A protein surface that mixes threonines and asparagines with scattered nonpolar side chains poses a double problem: a partner must cover the greasy spots while satisfying the polar groups it takes out of water. Such a surface, spread over loops and strands of a fibronectin type-III domain-containing protein from Bacteroidota, was the target for a nanobody. Every structure and binding outcome described here was predicted by computation, and none was measured.

Target sequence: MKKLLYTIALTSILISCGGGGGGDTPPDPVETNEAPSTPTLTYPTNNMLCIDNSVPFTWNVSSDPEGNTITYQIQVAKDNQFSQIAHTLTSTTAAQTIALEKGVAYYWRVKATDSKNASSNYSSTFQFYTEGTGVTNHLPFAPVLVKPVLNATVQTATATLEWTASDVDTSDALTYDVYVGTSNPPTAKLGDNISANSLTVSVNASTNYYWKVVVKDNKGGQTIGQIWNFVTD

Starting nanobody: DVQLQESGGGLVQAGGSLRLSCAASGSINSIYLLGWWRQAPGKEREFVARIVVESYTELADSVKGRFTISIDSAENTLALQMNRLKPEDTAVYYCFASNFHKYWGQGTQVTVSS

The two are predicted to dock like this:
Amino acid sequence: MKKLLYTIALTSILISCGGGGGGDTPPDPVETNEAPSTPTLTYPTNNMLCIDNSVPFTWNVSSDPEGNTITYQIQVAKDNQFSQIAHTLTSTTAAQTIALEKGVAYYWRVKATDSKNASSNYSSTFQFYTEGTGVTNHLPFAPVLVKPVLNATVQTATATLEWTASDVDTSDALTYDVYVGTSNPPTAKLGDNISANSLTVSVNASTNYYWKVVVKDNKGGQTIGQIWNFVTD
Amino acid sequence: DVQLQESGGGLVQAGGSLRLSCAASGSINSIYLLGWWRQAPGKEREFVARIVVESYTELADSVKGRFTISIDSAENTLALQMNRLKPEDTAVYYCFASNFHKYWGQGTQVTVSS
Repeated sequence: MKKLLYTIALTSILISCGGGGGGDTPPDPVETNEAPSTPTLTYPTNNMLCIDNSVPFTWNVSSDPEGNTITYQIQVAKDNQFSQIAHTLTSTTAAQTIALEKGVAYYWRVKATDSKNASSNYSSTFQFYTEGTGVTNHLPFAPVLVKPVLNATVQTATATLEWTASDVDTSDALTYDVYVGTSNPPTAKLGDNISANSLTVSVNASTNYYWKVVVKDNKGGQTIGQIWNFVTD
Repeated sequence: DVQLQESGGGLVQAGGSLRLSCAASGSINSIYLLGWWRQAPGKEREFVARIVVESYTELADSVKGRFTISIDSAENTLALQMNRLKPEDTAVYYCFASNFHKYWGQGTQVTVSS
């Protein structure tokens, strides 16, 4: 008897649709669950140098549209594509302290998951350096892929390869070596000490291509980027 | 630049309390981390307490339940309340601030007699 009444009452529970005037129609009895808001990172801030290697990661608390409990996942990696994960941890608060290696560039992001297993996207990726012993010139941060996006299909007969890079020291001039080929790892240097953040290369049809960027500062430091890939029609 | 000046150190008997203060001046609006480190004779500098981005606080295990860290926004000061002091807390206490640069105070001596 009460189960029928509860079923009918559940059909009148609604209605997260912005509480807006147009949202007066109740949804079906099956409630939807929306993901929490995407976290925004607070500490370490982007491009920080020489921070202590016991790192108190913090971010802004996410909100859940239904008020469900939120758990966070933090990833900390040695590359900006998160293929070399150093740590994957969960936290019930908007903070996590992690012991890291000294003198290493790290990349980090956070996502929020509610108690109903709906997850936000990952946050933006921030990067920082831990303090090292005796390091006077930090290596450049790893380059960031712009295009082609991974596994993209590119039309022949050319591909425009585009990336960004960040200065580690505010006055460093950055140059790039760009390797492109059909082997993994790519071995042909098609960009040699260029200052532009893009390179257009000739490509064959129906071919898998691999490419990487080496970021070089004006003090002899360099950082080898991840291997990126695209395919051609 | 950020300048840090500690005060409030001194001699106290075991079980007593002290309150350290650190006045911050200069370009303080961009500070993301404020904290206290200490160095006992013959030991390396060690973490005591920190505040990250206004409100996240962390304390070393050895001082949890005894020390409290806070910021007085009106006076631009970082404070360390130290209660139930032990001889092992004897050290020079340094105020620390971080943004893209690291800033240390000159240090203030805390001596806890048995």

Residues were numbered sequentially along each chain, not by an antibody scheme. Each step made replacements in the template, meaning the best nanobody so far, and was judged against it.

The first step changed leucine 33 to methionine in CDR1 and tyrosine 56 to glycine in CDR2. Predicted binding was greatly reduced. Leu33 had rested against target Tyr43, and Tyr56 against target Thr58 and Ala95, but the variant could not be placed reliably. Glycine leaves nothing to cover a strand surface, a plausible cause, although methionine may have contributed.

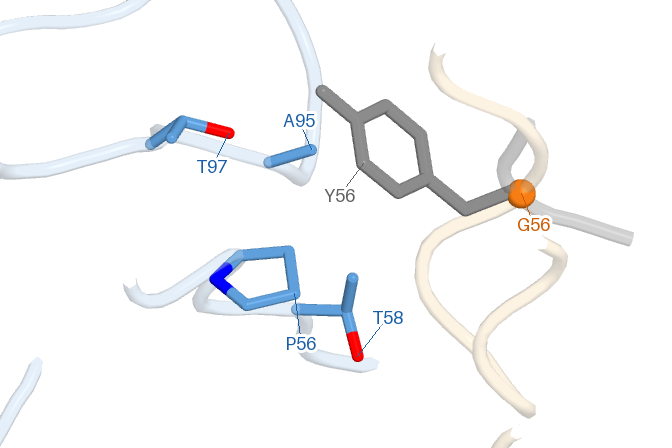
Tyrosine 56 to glycine, overlaid on the template pose near target Pro56, Thr58, Ala95 and Thr97, with the old side chain gray, the new residue orange and the target blue. Only one of the repeated predictions is pictured each time, with dashes for its possible hydrogen bonds; the description keeps to bonds found in a majority of the models.

Arginine 50 to asparagine in CDR2, with asparagine 99 to glycine in CDR3, was expected to hurt badly. Arg50 had hydrogen-bonded to the backbone of target Ser54 and lain against Pro56, while Asn99 only grazed target Met48. No dependable complex emerged, perhaps because asparagine lacks arginine's reach.

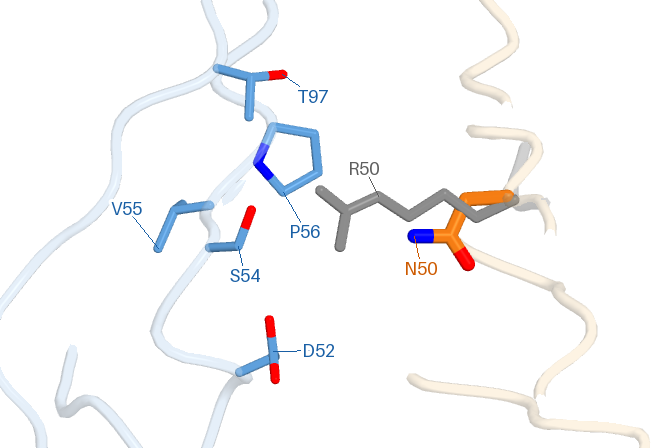
Arginine 50 to asparagine, overlaid on the template pose near target Asp52, Ser54 and Pro56.

Next came leucine 33 to tyrosine and valine 52 to threonine, and predicted binding was sharply reduced. The binding geometry became uncertain. Val52 in CDR2 had sat against target Tyr43, Pro56 and Thr58; threonine has nearly the same shape but would bring a hydroxyl into that largely nonpolar contact.

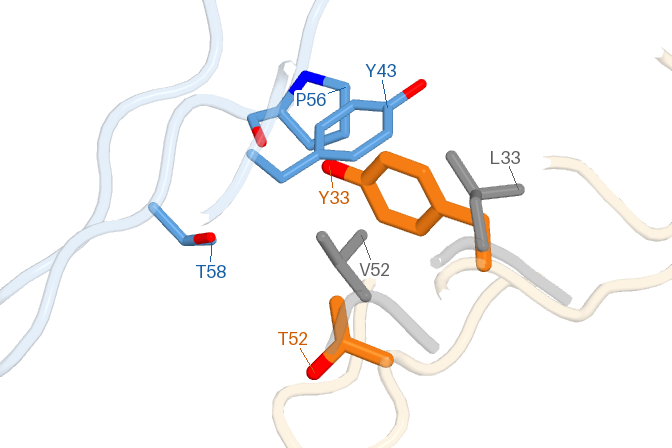
Leucine 33 to tyrosine and valine 52 to threonine, overlaid on the template pose near target Tyr43, Pro56 and Thr58.

Leucine 33 to tyrosine was then paired with threonine 57 to isoleucine in CDR2. Predicted binding was improved, and this became the template. The larger ring kept target Tyr43 and also reached Pro56, whereas position 57 had no lasting contact before or after. The nanobody's framework Trp37 gained target Ile51 and Asp52, and its Phe100 gained target Thr170, while its Val53 lost target Thr42. Tyr33 seemed the likelier contributor, and its acceptance here cast suspicion on Thr52 in the preceding step.

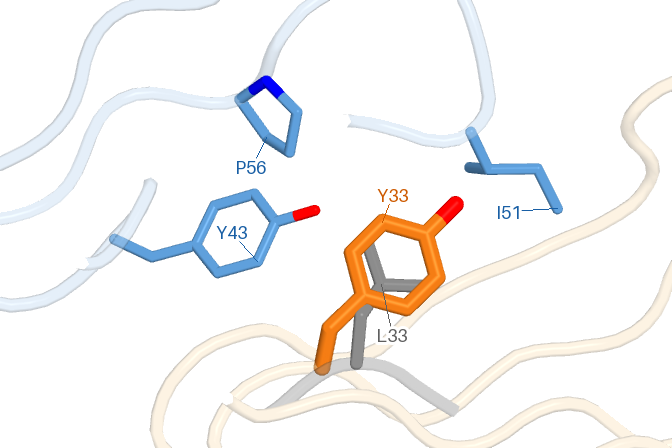
Leucine 33 to tyrosine, beside target Tyr43, Ile51 and Pro56.

Changing valine 52 to asparagine and valine 53 to serine was expected to hurt severely. The model found no convincing arrangement. Val53 had only skimmed target Thr42 and Thr58, so the more probable cost was a polar amide where Val52 had met target Tyr43 and Pro56.

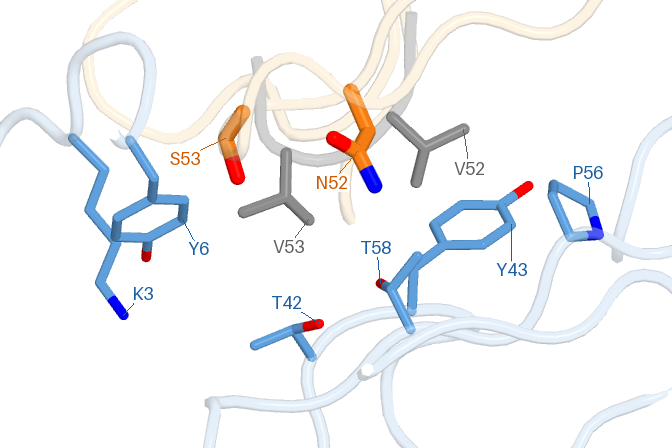
Valine 52 to asparagine and valine 53 to serine, overlaid on the template pose near target Thr42, Tyr43, Pro56 and Thr58.

With tyrosine 56 to isoleucine and, in CDR3, lysine 102 to tyrosine, predicted binding was much reduced. In this template Tyr56 covered target Pro56, Thr58 and Ala95 and hydrogen-bonded to Thr97, while Lys102 bonded to the backbone of target Leu49. Isoleucine offers neither a flat ring nor a hydroxyl, but either replacement could have caused the loss of a well-defined complex.

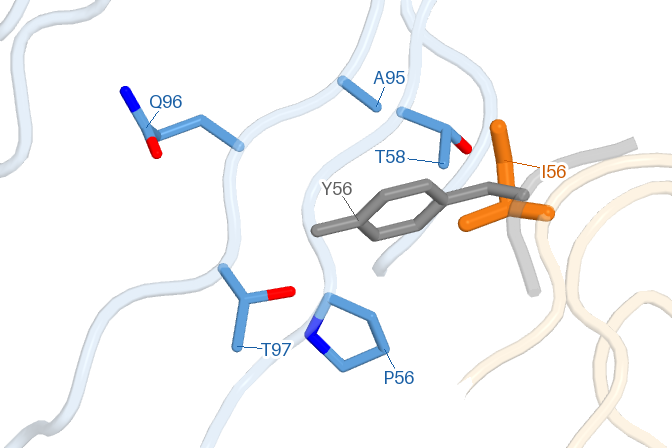
Tyrosine 56 to isoleucine, beside target Pro56, Thr58, Ala95 and Thr97.

The following step returned tyrosine 33 to leucine and changed serine 55 to valine in CDR2. The pair was expected to hurt considerably, and its placement was unreliable. Leucine presumably gave up the ring's contact with target Pro56. Yet the starting nanobody had tolerated leucine, and Ser55 had no persistent contact, so the contacts did not explain so large a decline.

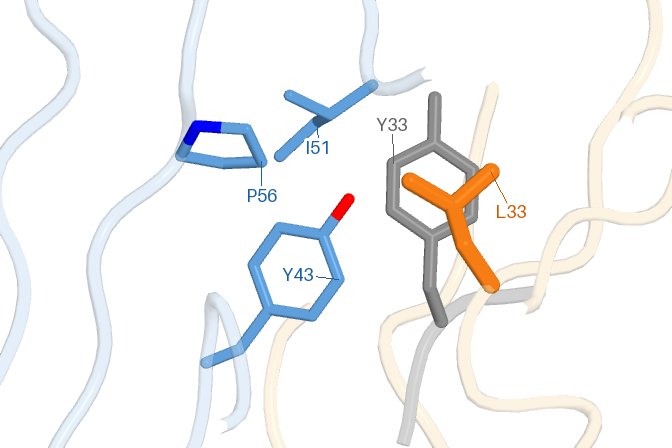
Tyrosine 33 to leucine, beside target Tyr43, Ile51 and Pro56.

Glutamate 54 to glycine in CDR2, together with asparagine 99 to aspartate, was expected to help, and both passed into the template. Position 54 made no regular contact in either form. Asp99 brushed target Thr45 and Met48, as asparagine had, and now Tyr43 too. Such faint changes did not account for the gain.

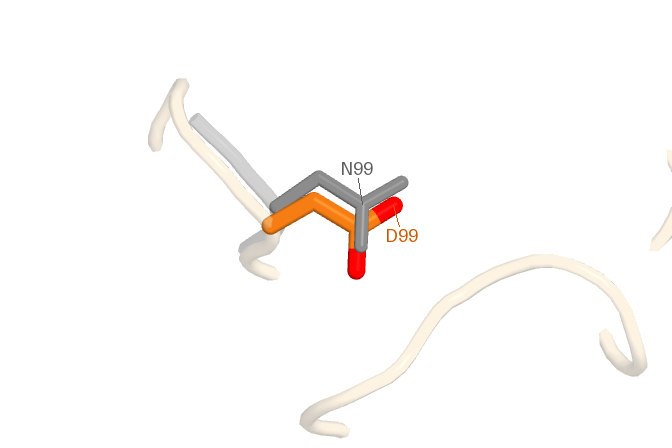
Asparagine 99 to aspartate, with no target residue close enough to be drawn.

When CDR3 received phenylalanine 96 to leucine and lysine 102 to serine, predicted binding was greatly reduced. Leu96 scarcely reached target Ile51, which the phenyl ring had covered. Ser102 still touched Ile51 but lost the bond to the backbone of target Leu49, probably being too short. The nanobody's Tyr56 also lost a bond to the backbone of target Thr97, and its Val53 and Phe100 left target Thr58 and Met48, respectively. A new salt bridge from its Arg50 to target Asp52 evidently did not compensate.

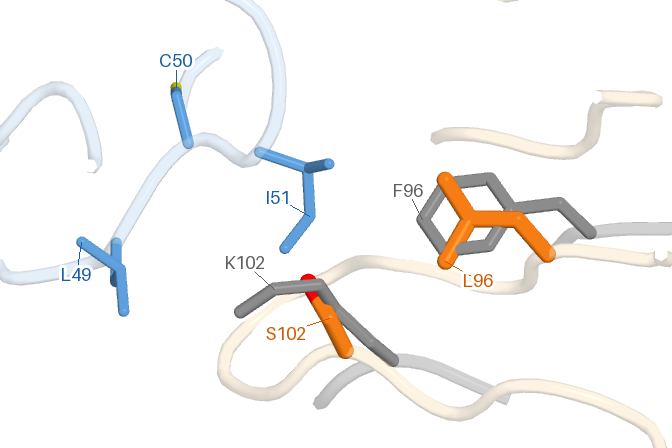
Phenylalanine 96 to leucine and lysine 102 to serine, beside target Leu49, Cys50 and Ile51.

Tyrosine 33 to lysine was combined with glutamate 58 to glycine in CDR2, a change expected to hurt markedly. No trustworthy orientation remained. Lysine would put a charge where the ring had met target Tyr43, Ile51 and Pro56, and glycine could not reproduce the hydrogen bond from Glu58 to target Thr97. Their shares could not be separated.

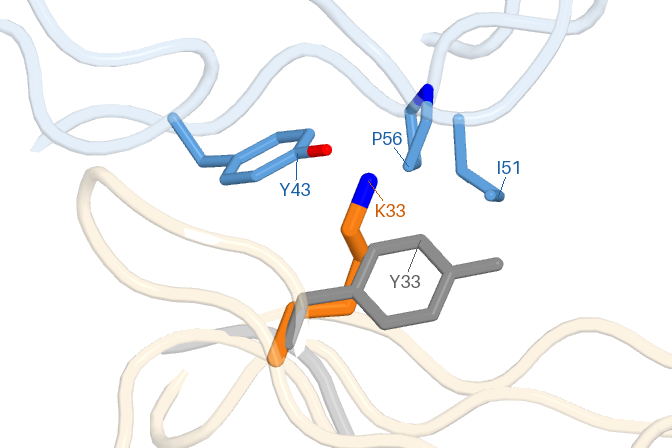
Tyrosine 33 to lysine, overlaid on the template pose near target Tyr43, Ile51 and Pro56.

After tyrosine 32 to glutamine in CDR1 and valine 53 to glycine, predicted binding was improved, and the variant became the template. Gln32 lay against target Thr42 and Tyr43, where tyrosine had met Thr42 and Thr45. Gly53 gave up valine's closer contact with target Thr58, only grazing it and Thr42. Slimmer residues may have let the loops settle better, though neither was tested alone.

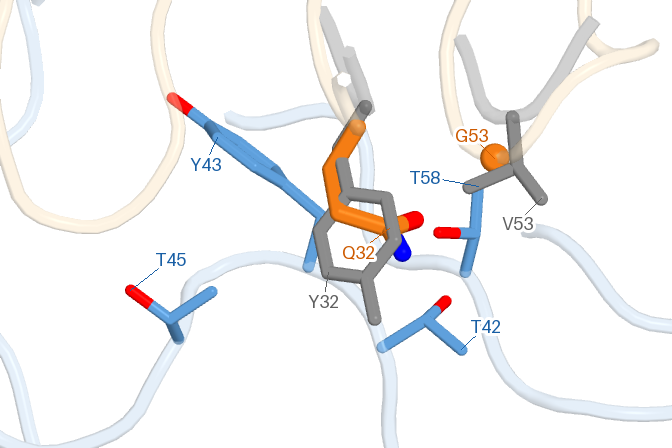
Tyrosine 32 to glutamine and valine 53 to glycine, beside target Thr42, Tyr43, Thr45 and Thr58.

Arginine 50 to threonine with valine 52 to isoleucine left predicted binding heavily reduced and the complex ill-defined. Threonine was probably too short to bond to the backbone of target Ser54. Isoleucine preserved valine's nonpolar character but may have crowded target Tyr43, Pro56 and Thr58.

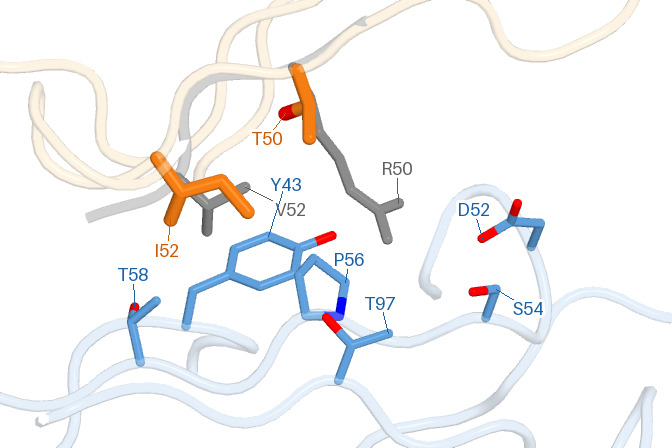
Arginine 50 to threonine and valine 52 to isoleucine, overlaid on the template pose near target Tyr43, Ser54, Pro56 and Thr58.

In CDR3, serine 98 to asparagine and aspartate 99 to leucine were expected to hurt substantially. Asn98 hydrogen-bonded to target Tyr43 and pressed on Met48, both of which serine had merely brushed. However, Leu99 lost the bond that the Asp99 backbone had by then formed to target Thr45. The nanobody's Phe100 left target Met48, and its Tyr56 and Lys102 lost their bonds to the target backbone, although Lys102 gained a salt bridge to target Glu131. The local gains apparently came at the cost of a shifted loop.

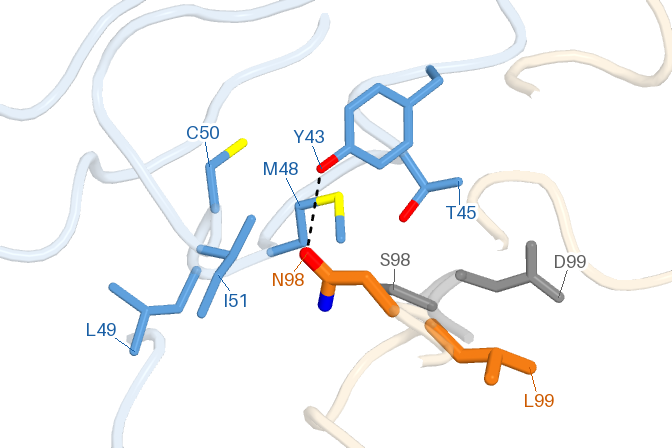
Serine 98 to asparagine and aspartate 99 to leucine, beside target Tyr43, Thr45 and Met48.

For tyrosine 56 to lysine with phenylalanine 100 to leucine, predicted binding was strongly reduced, and no reliable pose was found. Tyr56 had spanned target Pro56, Thr58 and Ala95 and bonded to both the side chain and backbone of Thr97. Phe100 had covered target Asn47 and Met48. Flexible aliphatic chains were probably poor substitutes for these rings.

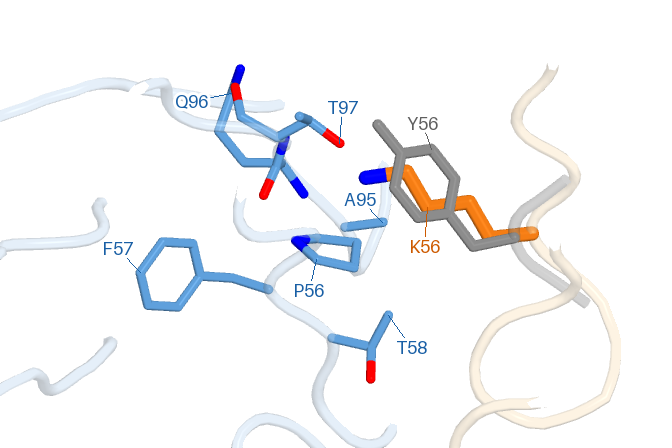
Tyrosine 56 to lysine, overlaid on the template pose near target Pro56, Thr58, Ala95 and Thr97.

The best design thus carried Gln32, Tyr33, Gly53, Gly54, Ile57 and Asp99. Its predicted binding was greatly improved over the start, and its interface was modelled with confidence.

Final nanobody: DVQLQESGGGLVQAGGSLRLSCAASGSINSIQYLGWWRQAPGKEREFVARIVGGSYIELADSVKGRFTISIDSAENTLALQMNRLKPEDTAVYYCFASDFHKYWGQGTQVTVSS

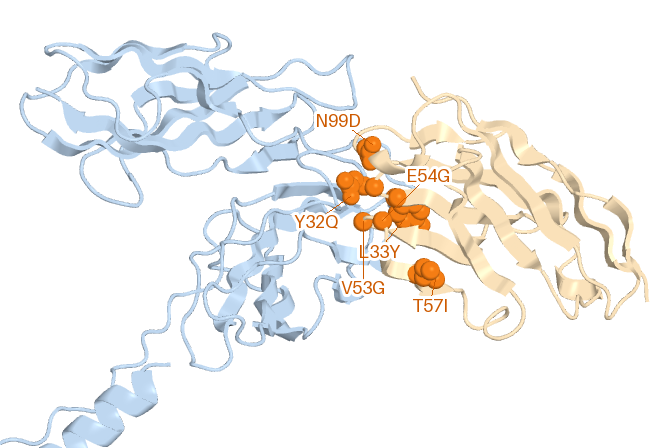
The whole final complex, with the target pale blue, the nanobody pale orange and the side chains that differ from the start as orange spheres.

The predictions favored nonpolar cover for the target's Tyr43, Pro56 and Ile51. On the nanobody, this meant tyrosine at 33 and compact valine at 52, with Phe96 and framework Trp37 and Trp104 gathered around target Ile51. Further rings suited position 56, whose hydroxyl could bond to target Thr97, and position 100, over target Met48. Long polar side chains supplied the anchors: Arg50 and Lys102 to the target backbone at Ser54 and Leu49, and Glu58 to target Thr97. Glutamine at 32, glycines at 53 and 54, and aspartate at 99 fitted the margins. Because replacements came in pairs, individual preferences remained inferences, but the predictions argued against removing the central rings, shortening the anchors, making position 52 polar or larger, or trading bonds to the target backbone for a new salt bridge.